# Antibody mutations against a nucleotidyltransferase domain

The target is a nucleotidyltransferase domain-containing protein from Mucilaginibacter. Its site combines aromatic side chains on a helical face, neighbouring strands and acidic loop residues. The binder is an antibody Fv.

Target sequence: MDAIVADNLEEIKLLMQKHGVVKASLFGSAAKDTMTAESDVDFLVNFDSGLSIAEYGDNYFELIYALENLLQREVEIIAEKTLSNPYLIESINNSKVSLL

Starting antibody: VH: EVQLLESGGGLVRPGGSLRLSCAASEFTPGPGEYVWVRQAPGKGLEWVSAIILGSILKYYADSVKSRFTISRDNSKNTLYLQMNSLRAEDTAVYYCARSRARGQGRIPLWGRGTLVTVSS VL: QSVLTQPPSVSAAPGQKVAVSCSGSSSNIGKGRVSWYQQLPGTAPKLLIYDKNKPPSGIPDRFSGSKSGTSATLGITGLQTGDEADYYCGTFDRSLRGNVFGGGTRLTVL

Modelled complex:
């Protein structure tokens, strides 16, 4: 796990919980410790199933803005229930690190 | 490398409907946000619609809200724009694009565009 | 009407430099990052400059971008006749939850 995530781990968890995330994992280059200056920080998340579509949208955008401000880097958020590409699923499962 | 190719443009009368298609060599769920952007003849770029988080979130420009519907079919790697109640001001080249629509606004990949003409 | 404001045209001689301005608001440029697109005649737009003021691979380093407050600037040095195009700024507007663009700037190399 890259230091950018490790050094901010508790604040990342608090931001995720504030925005209705009930489960989160780090994946991609940050999880593999292979980040470059151009790399995104990639998170796989599950939002609370009780959110309305409007709340889901608000929480998704506000979480991205907060994490990008905290990490000073582009952040990717993938909702786990939207995964359908078997190669992407395999890649994520091979690298993911549980955060929440 | 992902490629995008639009189709379904043509001539339609005001009040009519068209469905645009955008074939992609692959879709990526979640991080691969897809947008429609249009350009009226001799005019600038105008964002039309976005589909985010697979299909959980869909957003529209005020100018097309309630008349246009964005959707995707992952089994066919195809993005759609259903356009109803078309008006003369909807005349434009329509681009599908892969973007990061949140606070970055970056659109690194564009299709070639398809022309829609709304005329009596 | 475009959400972001650009001058309609700019011009300069080959070898010189030019700047293209882009003005927005606190809900877009003020909080987001600005991308620049080049559109050659008869073609689709192409991402020229993105976040962190870095060009994508294959874009000459004579293209640069900067941002201050609610305004952004595309800089082009060593102008070439092949740089004649329309240039658009674009960003995400947090209030609209969508991309917004400038009206475009036609660059002429004389």
């Amino acid at each position: 796990m890259d230091a950018i995530v490790a050094d901010n781990l508790e604040e990342i968890k608090l931001l995720m919980q504030k925005h209705g995330v009930v489960k989160a994992s780090l994946f991609g280059s940050a999880a593999k410790d292979t980040m470059t200056a151009e790399s995104d920080v990639d998170f796989l998340v599950n939002f609370d199933s009780g959110l309305s579509i409007a709340e889901y949208g608000d929480n998704y955008f506000e979480l991205i803005y907060a994490l990008e401000n905290l990490l000073q880097r582009e952040v990717e958020i993938i909702a786990e229930k939207t995964l359908s590409n078997p190669y992407l699923i395999e890649s994520i499962n091979n690298s993911k690190v549980s955060l929440l | 490398e992902v490629q995008l190719l639009e189709s379904g443009g043509g001539l339609v009368r005001p009040g009519g409907s068209l469905r645009l298609s955008c074939a992609a060599s692959e879709f990526t769920p979640g991080p691969g946000e897809y947008v429609w952007v249009r350009q009226a003849p001799g005019k600038g770029l105008e964002w039309v619609s976005a589909i985010i988080l697979g299909s959980i979130l869909k957003y529209y420009a005020d100018s097309v809200k309630s008349r246009f519907t964005i959707s995707r079919d992952n089994s066919k790697n195809t993005l759609y724009l259903q356009m109803n109640s078309l008006r003369a001001e909807d005349t434009a080249v329509y681009y599908c694009a892969r973007s990061r629509a949140r606070g970055q606004g970056r659109i690194p990949l564009w299709g070639r565009g398809t022309l829609v003409t709304v005329s009596s | 009407q475009s959400v972001l404001t650009q001058p309609p045209s700019v011009s300069a001689a080959p070898g010189q430099k030019v700047a293209v301005s882009c003005s927005g608001s606190s809900s877009n440029i003020g909080k987001g990052r600005v991308s620049w697109y080049q559109q050659l005649p008869g073609t689709a737009p192409k991402l020229l400059i993105y976040d962190k003021n870095k060009p994508p691979s294959g874009i000459p380093d004579r293209f640069s971008g900067s941002k201050s407050g609610t305004s952004a600037t595309l800089g082009i040095t060593g102008l070439q006749t092949g740089d004649e195009a329309d240039y658009y700024c674009g960003t995400f507007d947090r209030s609209l939850r969508g991309n917004v663009f400038g009206g475009g700037t036609r660059l002429t190399v004389l």

All structures and binding effects here are inferred by computation, not observed. Numbering runs sequentially along each chain. Antibody residues are labelled heavy-chain or light-chain; all others are the target's. Each step is compared with the baseline, the best design so far.

## Around the helical face

Problem 1. Heavy-chain Gly54, in CDR-H2, grazes Thr82. Does G54W improve on the baseline?

Solution. No, it is predicted to be a large step backward. Yet tryptophan packs against Ile78, Thr82, Leu83 and Leu88, with backbone hydrogen bonds to Ala79 and Thr82. The loop may need glycine's smallness or flexibility.

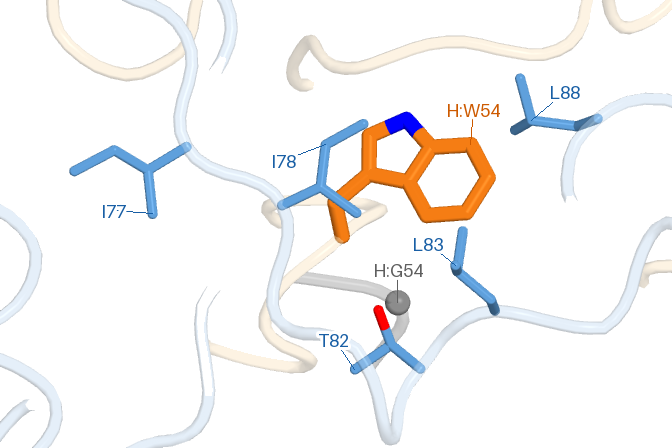
Heavy-chain G54W near Ile78, Thr82 and Leu83, with the old side chain gray, the new one orange and target residues blue. The close-ups each come from a single predicted structure, whose polar contacts are dashed; the text follows the consensus of the predictions, so the two can differ.

Problem 2. Light-chain Phe92, in CDR-L3, rests against Phe61. How would you characterise binding after F92M?

Solution. Predicted binding is essentially unchanged. Methionine only brushes Tyr65, but its nonpolar bulk and new heavy-chain packing elsewhere may compensate.

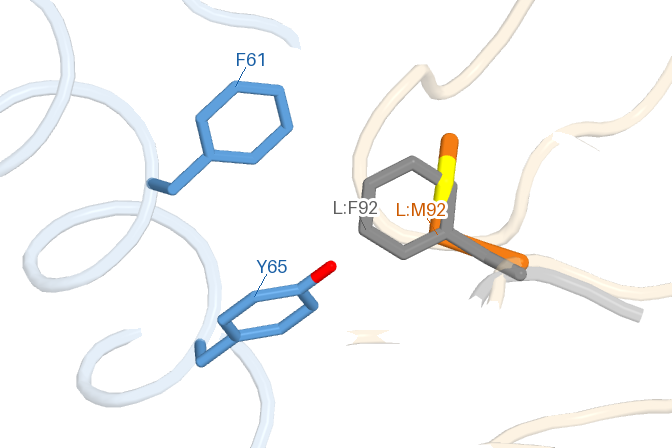
Light-chain F92M with Phe61 and Tyr65.

Problem 3. Light-chain Tyr50, in the framework, has no lasting target contact. Does Y50N preserve binding?

Solution. No, predicted binding is reduced. Asparagine makes no lasting contact either, while heavy-chain contacts with Tyr60 and Glu74 disappear. The tyrosine may support the loops indirectly.

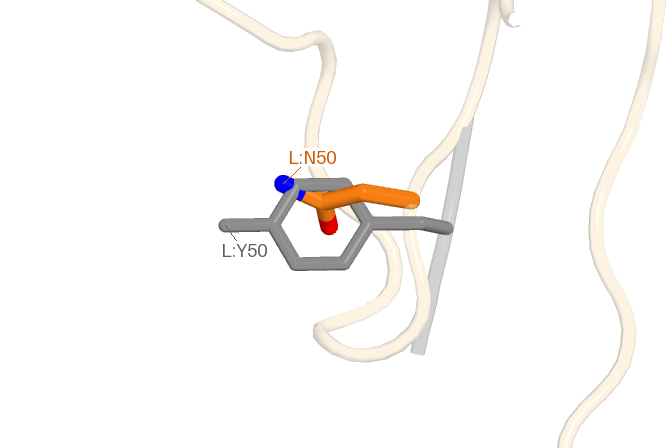
Light-chain Y50N, with the old binder overlaid on the new pose and no target residue close enough to draw.

Problem 4. Heavy-chain Leu57, in CDR-H2, lies against Gly57 and Tyr60. Does L57F weaken binding?

Solution. Yes, the modelled binding is much weaker. Phenylalanine meets Ile53, Tyr56 and Gly57, while its heavy-chain neighbours lose contacts with Tyr60 and Phe61. The ring probably disturbs a close fit.

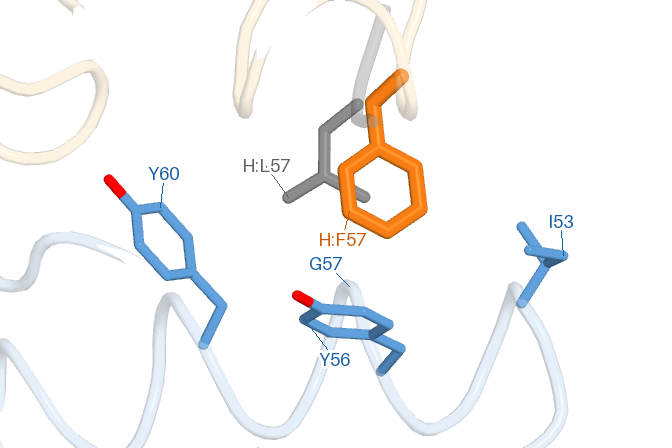
Heavy-chain L57F with Ile53, Tyr56, Gly57 and Tyr60.

Problem 5. Heavy-chain Pro31, in CDR-H1, touches Glu76 and Ile78. Could P31Y tighten the hold?

Solution. No, the predicted hold stays similar. Tyrosine keeps Ile78 and exchanges Glu76 for Leu88, apparently an even trade.

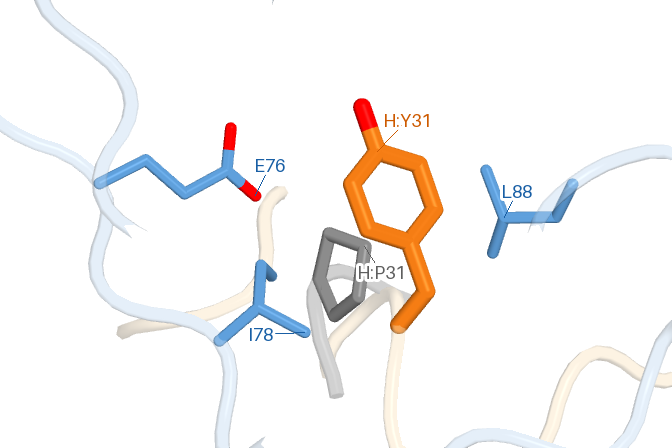
Heavy-chain P31Y near Glu76, Ile78 and Leu88, with the old binder overlaid on the new pose.

Problem 6. Light-chain Arg97, in CDR-L3, forms a salt bridge with Asp58 and leans on Phe61. How does R97S fare?

Solution. It is predicted to fare far worse. Serine keeps neither contact, suggesting that both length and positive charge matter.

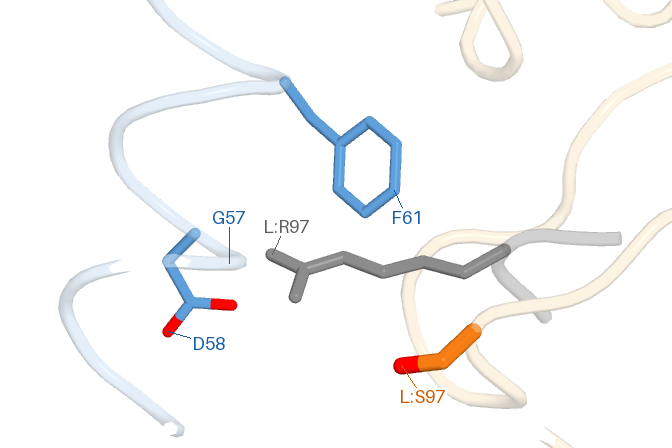
Light-chain R97S with Gly57, Asp58 and Phe61.

Problem 7. Light-chain Phe92 contacts Phe61. Is F92Y an improvement?

Solution. No, a large setback is predicted. Tyrosine still meets Phe61, but heavy-chain contacts with Tyr60, Phe61 and Glu74 are lost. Its hydroxyl may be hard to accommodate.

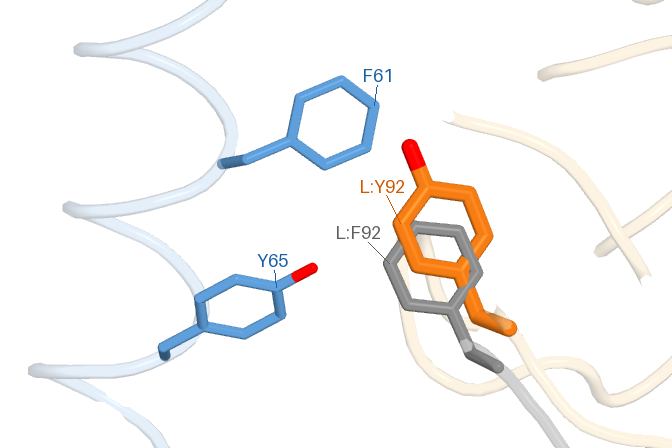
Light-chain F92Y with Phe61 and Tyr65.

## The heavy-chain loops and their neighbours

Problem 8. Heavy-chain Gly30 skims Ile78 and Thr82, heavy-chain Leu57 touches Gly57 and Tyr60, and heavy-chain Arg100 forms salt bridges with Asp40 and Glu76. What is the outcome of G30V, L57R and R100I together?

Solution. Predicted binding is severely impaired, and no reliable pose emerges. Isoleucine cannot form salt bridges, but no single mutation can be blamed.

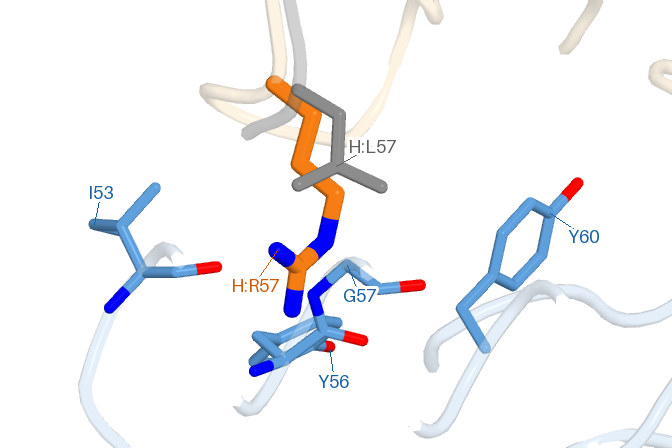
Heavy-chain L57R near Tyr56, Gly57 and Tyr60, with the variant overlaid on the earlier pose.

Problem 9. Heavy-chain Ile52, in CDR-H2, packs against Tyr60 and Phe61. Is binding preserved with I52Y?

Solution. It is predicted to be preserved and improved, so this variant becomes the baseline. Tyrosine contacts only Phe61. Pairing aromatic rings may help, though the contacts alone do not explain the gain.

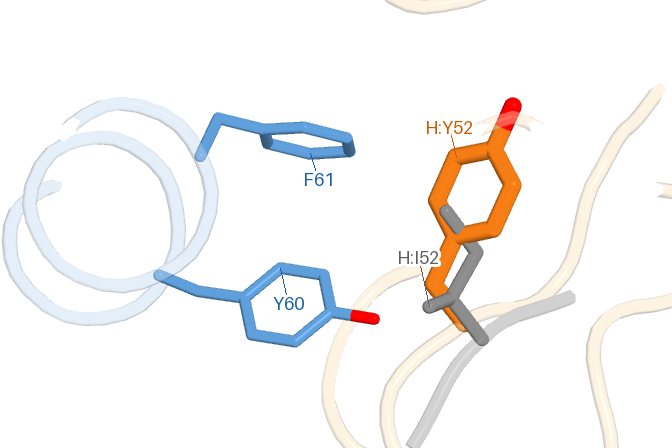
Heavy-chain I52Y with Tyr60 and Phe61.

Problem 10. Heavy-chain Pro29 grazes Leu88, heavy-chain Leu57 covers Tyr56, Gly57 and Tyr60, and light-chain Arg97 engages Gly57, Asp58 and Phe61. Do P29I, L57I and R97G together weaken binding?

Solution. Yes, it is predicted to be much weaker. Heavy-chain Ile57 keeps its partners, while the other new residues make no lasting contact. Given step 6, losing the arginine is a plausible cause, though it is not isolated here.

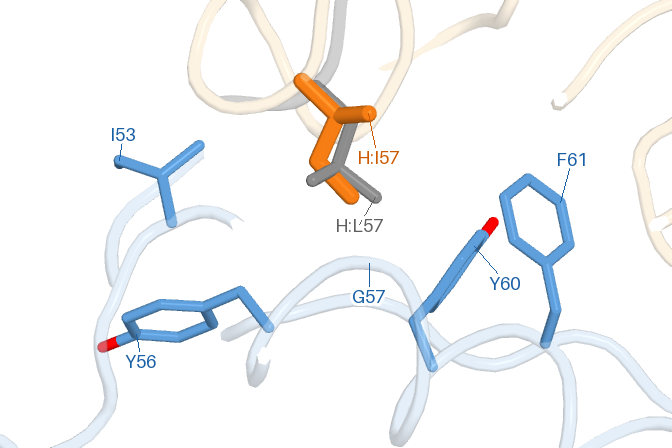
Heavy-chain L57I with Tyr56, Gly57 and Tyr60.

Problem 11. Heavy-chain Gly54 lightly touches Thr82. Could G54Q give a tighter hold?

Solution. No, the computed hold is looser. Glutamine packs against Ile78 and hydrogen-bonds to Thr82 and the Ala79 backbone, but heavy-chain Ile56 loses Lys81. Adding a side chain may distort the loop.

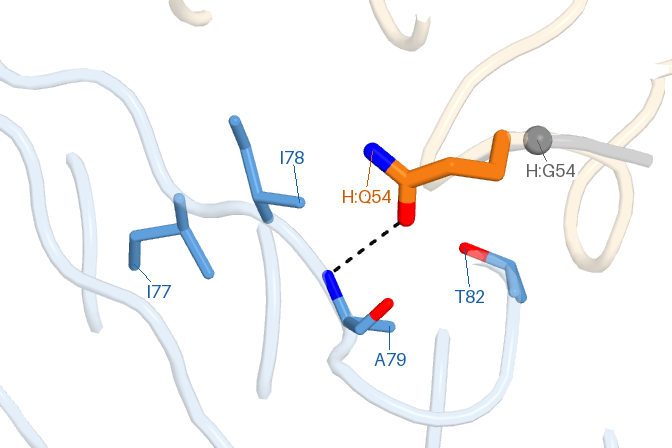
Heavy-chain G54Q with Ile78, Ala79 and Thr82.

Problem 12. At the same heavy-chain glycine beside Thr82, how does G54R fare?

Solution. Far worse, by prediction. Arginine hydrogen-bonds to Ser84 and the Thr82 backbone, while neighbouring heavy-chain residues release Lys81 and Tyr56. Three different chemistries now suggest that glycine itself matters.

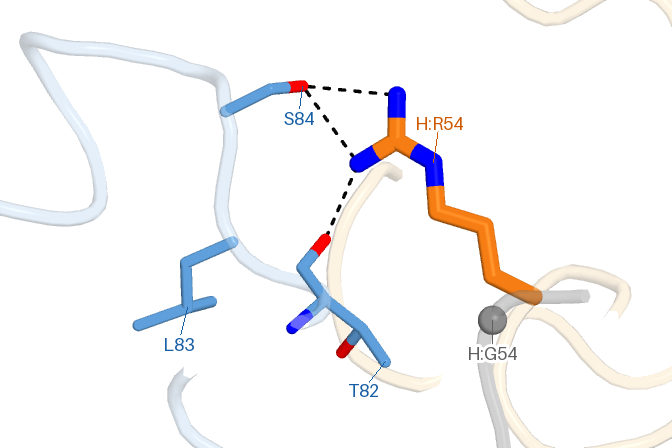
Heavy-chain G54R with Thr82, Leu83 and Ser84.

## Light-chain loops and the wider interface

Problem 13. Light-chain Phe92 still touches Phe61. Is F92Y an improvement with heavy-chain Tyr52 present?

Solution. No, it is again predicted to be far worse. The ring keeps Phe61, but light-chain Arg94 loses Tyr65 and light-chain Arg97 loses Phe61. The hydroxyl seems to unsettle nearby packing.

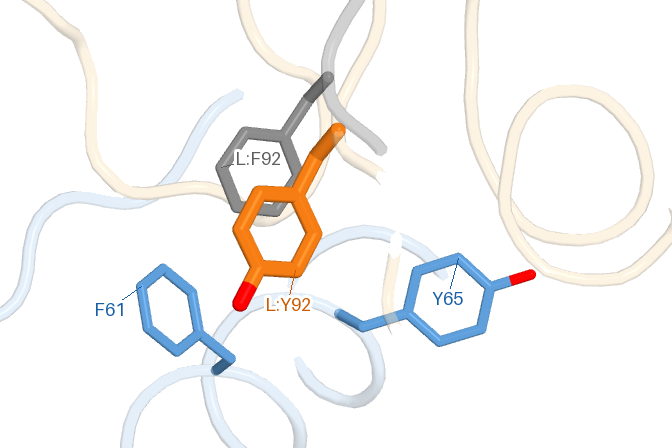
Light-chain F92Y with Phe61 and Tyr65.

Problem 14. Light-chain Asn53, in CDR-L2, has no persistent target contact. How would you characterise N53T?

Solution. Modelled binding is about the same. Threonine also stays unengaged, so this polar swap probably matters little.

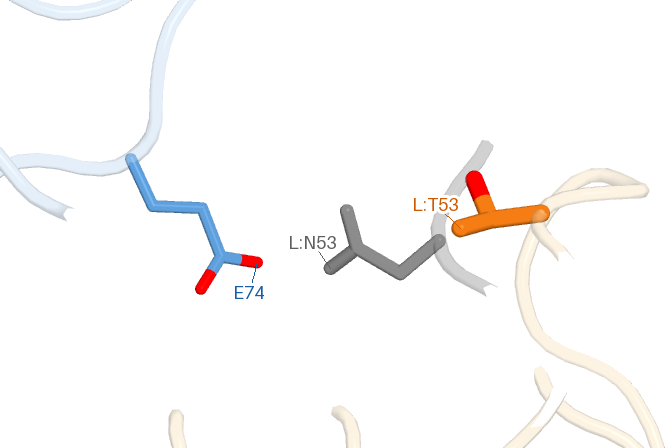
Light-chain N53T near Glu74.

Problem 15. Heavy-chain Leu53 touches Tyr60 and Ala79, heavy-chain Ile56 meets Tyr56, Lys81 and Thr82, and heavy-chain Gly103 grazes Tyr65. Does binding survive L53R, I56M and G103L together?

Solution. It is predicted to drop sharply. Arginine keeps Tyr60 and hydrogen-bonds to the Ile77 backbone, methionine retains only Tyr56, and leucine finds no partner. Heavy-chain Glu33 loses its hydrogen bond to Tyr60, and heavy-chain Arg100 its salt bridge with Asp40. The disruption cannot be assigned to one mutation.

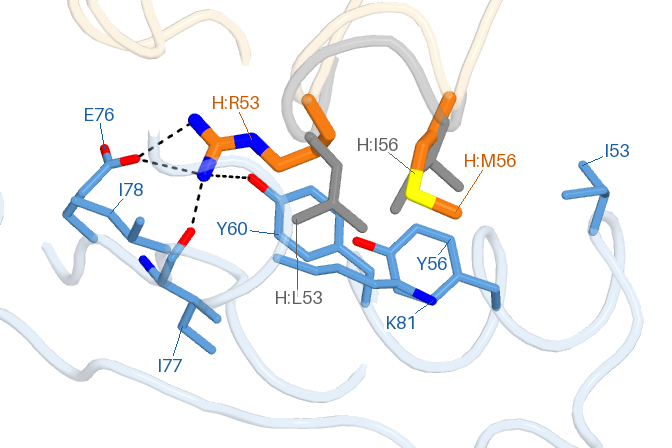
Heavy-chain L53R and I56M with Tyr56, Tyr60, Ile77 and Lys81.

Problem 16. Light-chain Phe92 sits against Phe61. Does F92T make a weaker binder?

Solution. Yes, weaker binding is predicted. Threonine only brushes Tyr65, as methionine did, so the difference may lie in its smaller size and polarity.

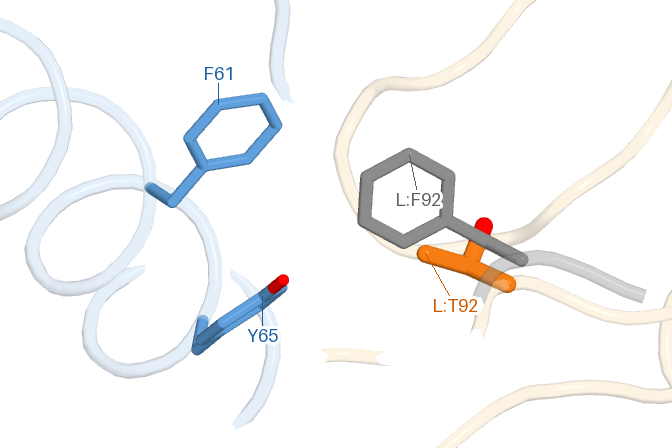
Light-chain F92T with Phe61 and Tyr65.

Problem 17. Heavy-chain Gly30 skims Leu88, heavy-chain Leu53 contacts Tyr60 and Ala79, and heavy-chain Gln104 touches Glu74. Could G30S, L53S and Q104R together tighten the hold?

Solution. Yes, a tighter hold is predicted, and all three join the baseline. Heavy-chain Ser30 hydrogen-bonds to Glu76, and heavy-chain Ser53 to Tyr56 while still touching Tyr60. Heavy-chain Arg104 hydrogen-bonds to Tyr60 and packs against Ile64. These polar partnerships plausibly help, but their individual contributions are unknown.

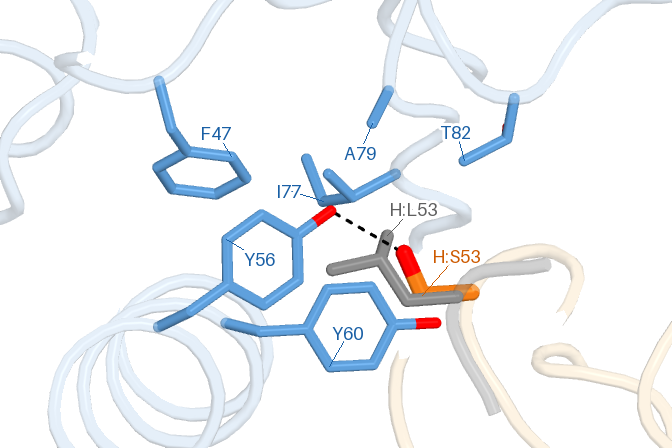
Heavy-chain L53S with Tyr56, Tyr60 and Ala79.

Problem 18. The heavy-chain Gly103 backbone hydrogen-bonds to Glu74, light-chain Phe92 touches Phe61, and light-chain Arg94 touches Tyr65. How do G103N, F92S and R94F fare together?

Solution. They fare worse in the prediction. Asparagine hydrogen-bonds to Glu74 and phenylalanine keeps Tyr65, but both light-chain Ser92 and light-chain Arg97 are out of contact with Phe61. Light-chain Asp51 also approaches the like-charged Glu74. Lost packing and repulsion may both contribute.

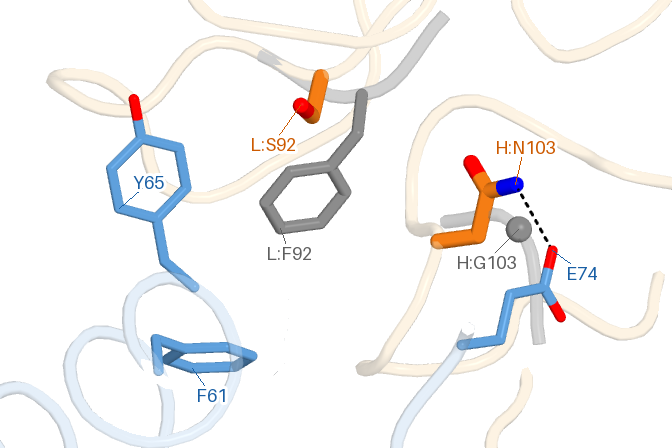
Heavy-chain G103N and light-chain F92S with Phe61, Tyr65 and Glu74.

## The interface as a whole

The best design comes from step 17 and carries heavy-chain G30S, I52Y, L53S and Q104R. It is predicted to bind far better than the starting antibody, with a confidently modelled interface.

Final antibody: VH: EVQLLESGGGLVRPGGSLRLSCAASEFTPSPGEYVWVRQAPGKGLEWVSAIYSGSILKYYADSVKSRFTISRDNSKNTLYLQMNSLRAEDTAVYYCARSRARGRGRIPLWGRGTLVTVSS VL: QSVLTQPPSVSAAPGQKVAVSCSGSSSNIGKGRVSWYQQLPGTAPKLLIYDKNKPPSGIPDRFSGSKSGTSATLGITGLQTGDEADYYCGTFDRSLRGNVFGGGTRLTVL

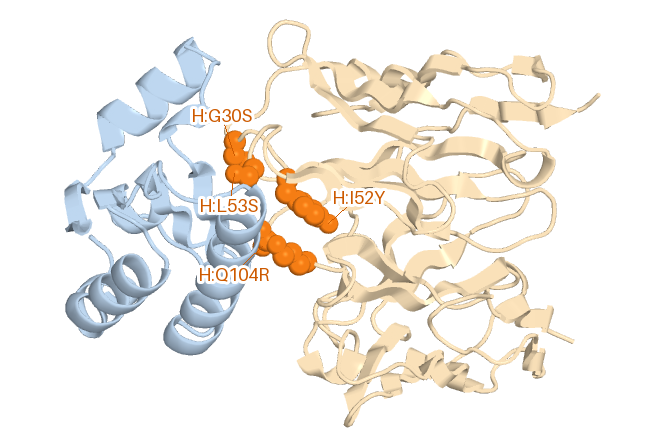
The final complex, with the target pale blue, the binder pale orange and side chains differing from the start as orange spheres.

On the helical face, the predictions favor surrounding Phe61 with heavy-chain Tyr52, heavy-chain Tyr59 and light-chain Phe92, where methionine is also tolerated. Light-chain Arg97 supplies reach to Phe61 and a positive charge for Asp58. Heavy-chain Leu57 and heavy-chain Ile56 provide aliphatic packing around Tyr56.

The favored design also gives the target's tyrosines hydrogen-bond partners: heavy-chain Ser53 for Tyr56, and heavy-chain Glu33 and heavy-chain Arg104 for Tyr60. At the acidic patch, heavy-chain arginines 100, 102 and 106 and light-chain Arg33 pair with Asp40, Glu74 and Glu76, while heavy-chain Ser30 adds a hydrogen bond.

The predictions disfavor replacing heavy-chain Gly54, putting phenylalanine at heavy-chain position 57, shortening light-chain Arg97, placing tyrosine or threonine at light-chain position 92, and changing light-chain Tyr50 to asparagine. They favor an undisturbed fit over simply adding contacts.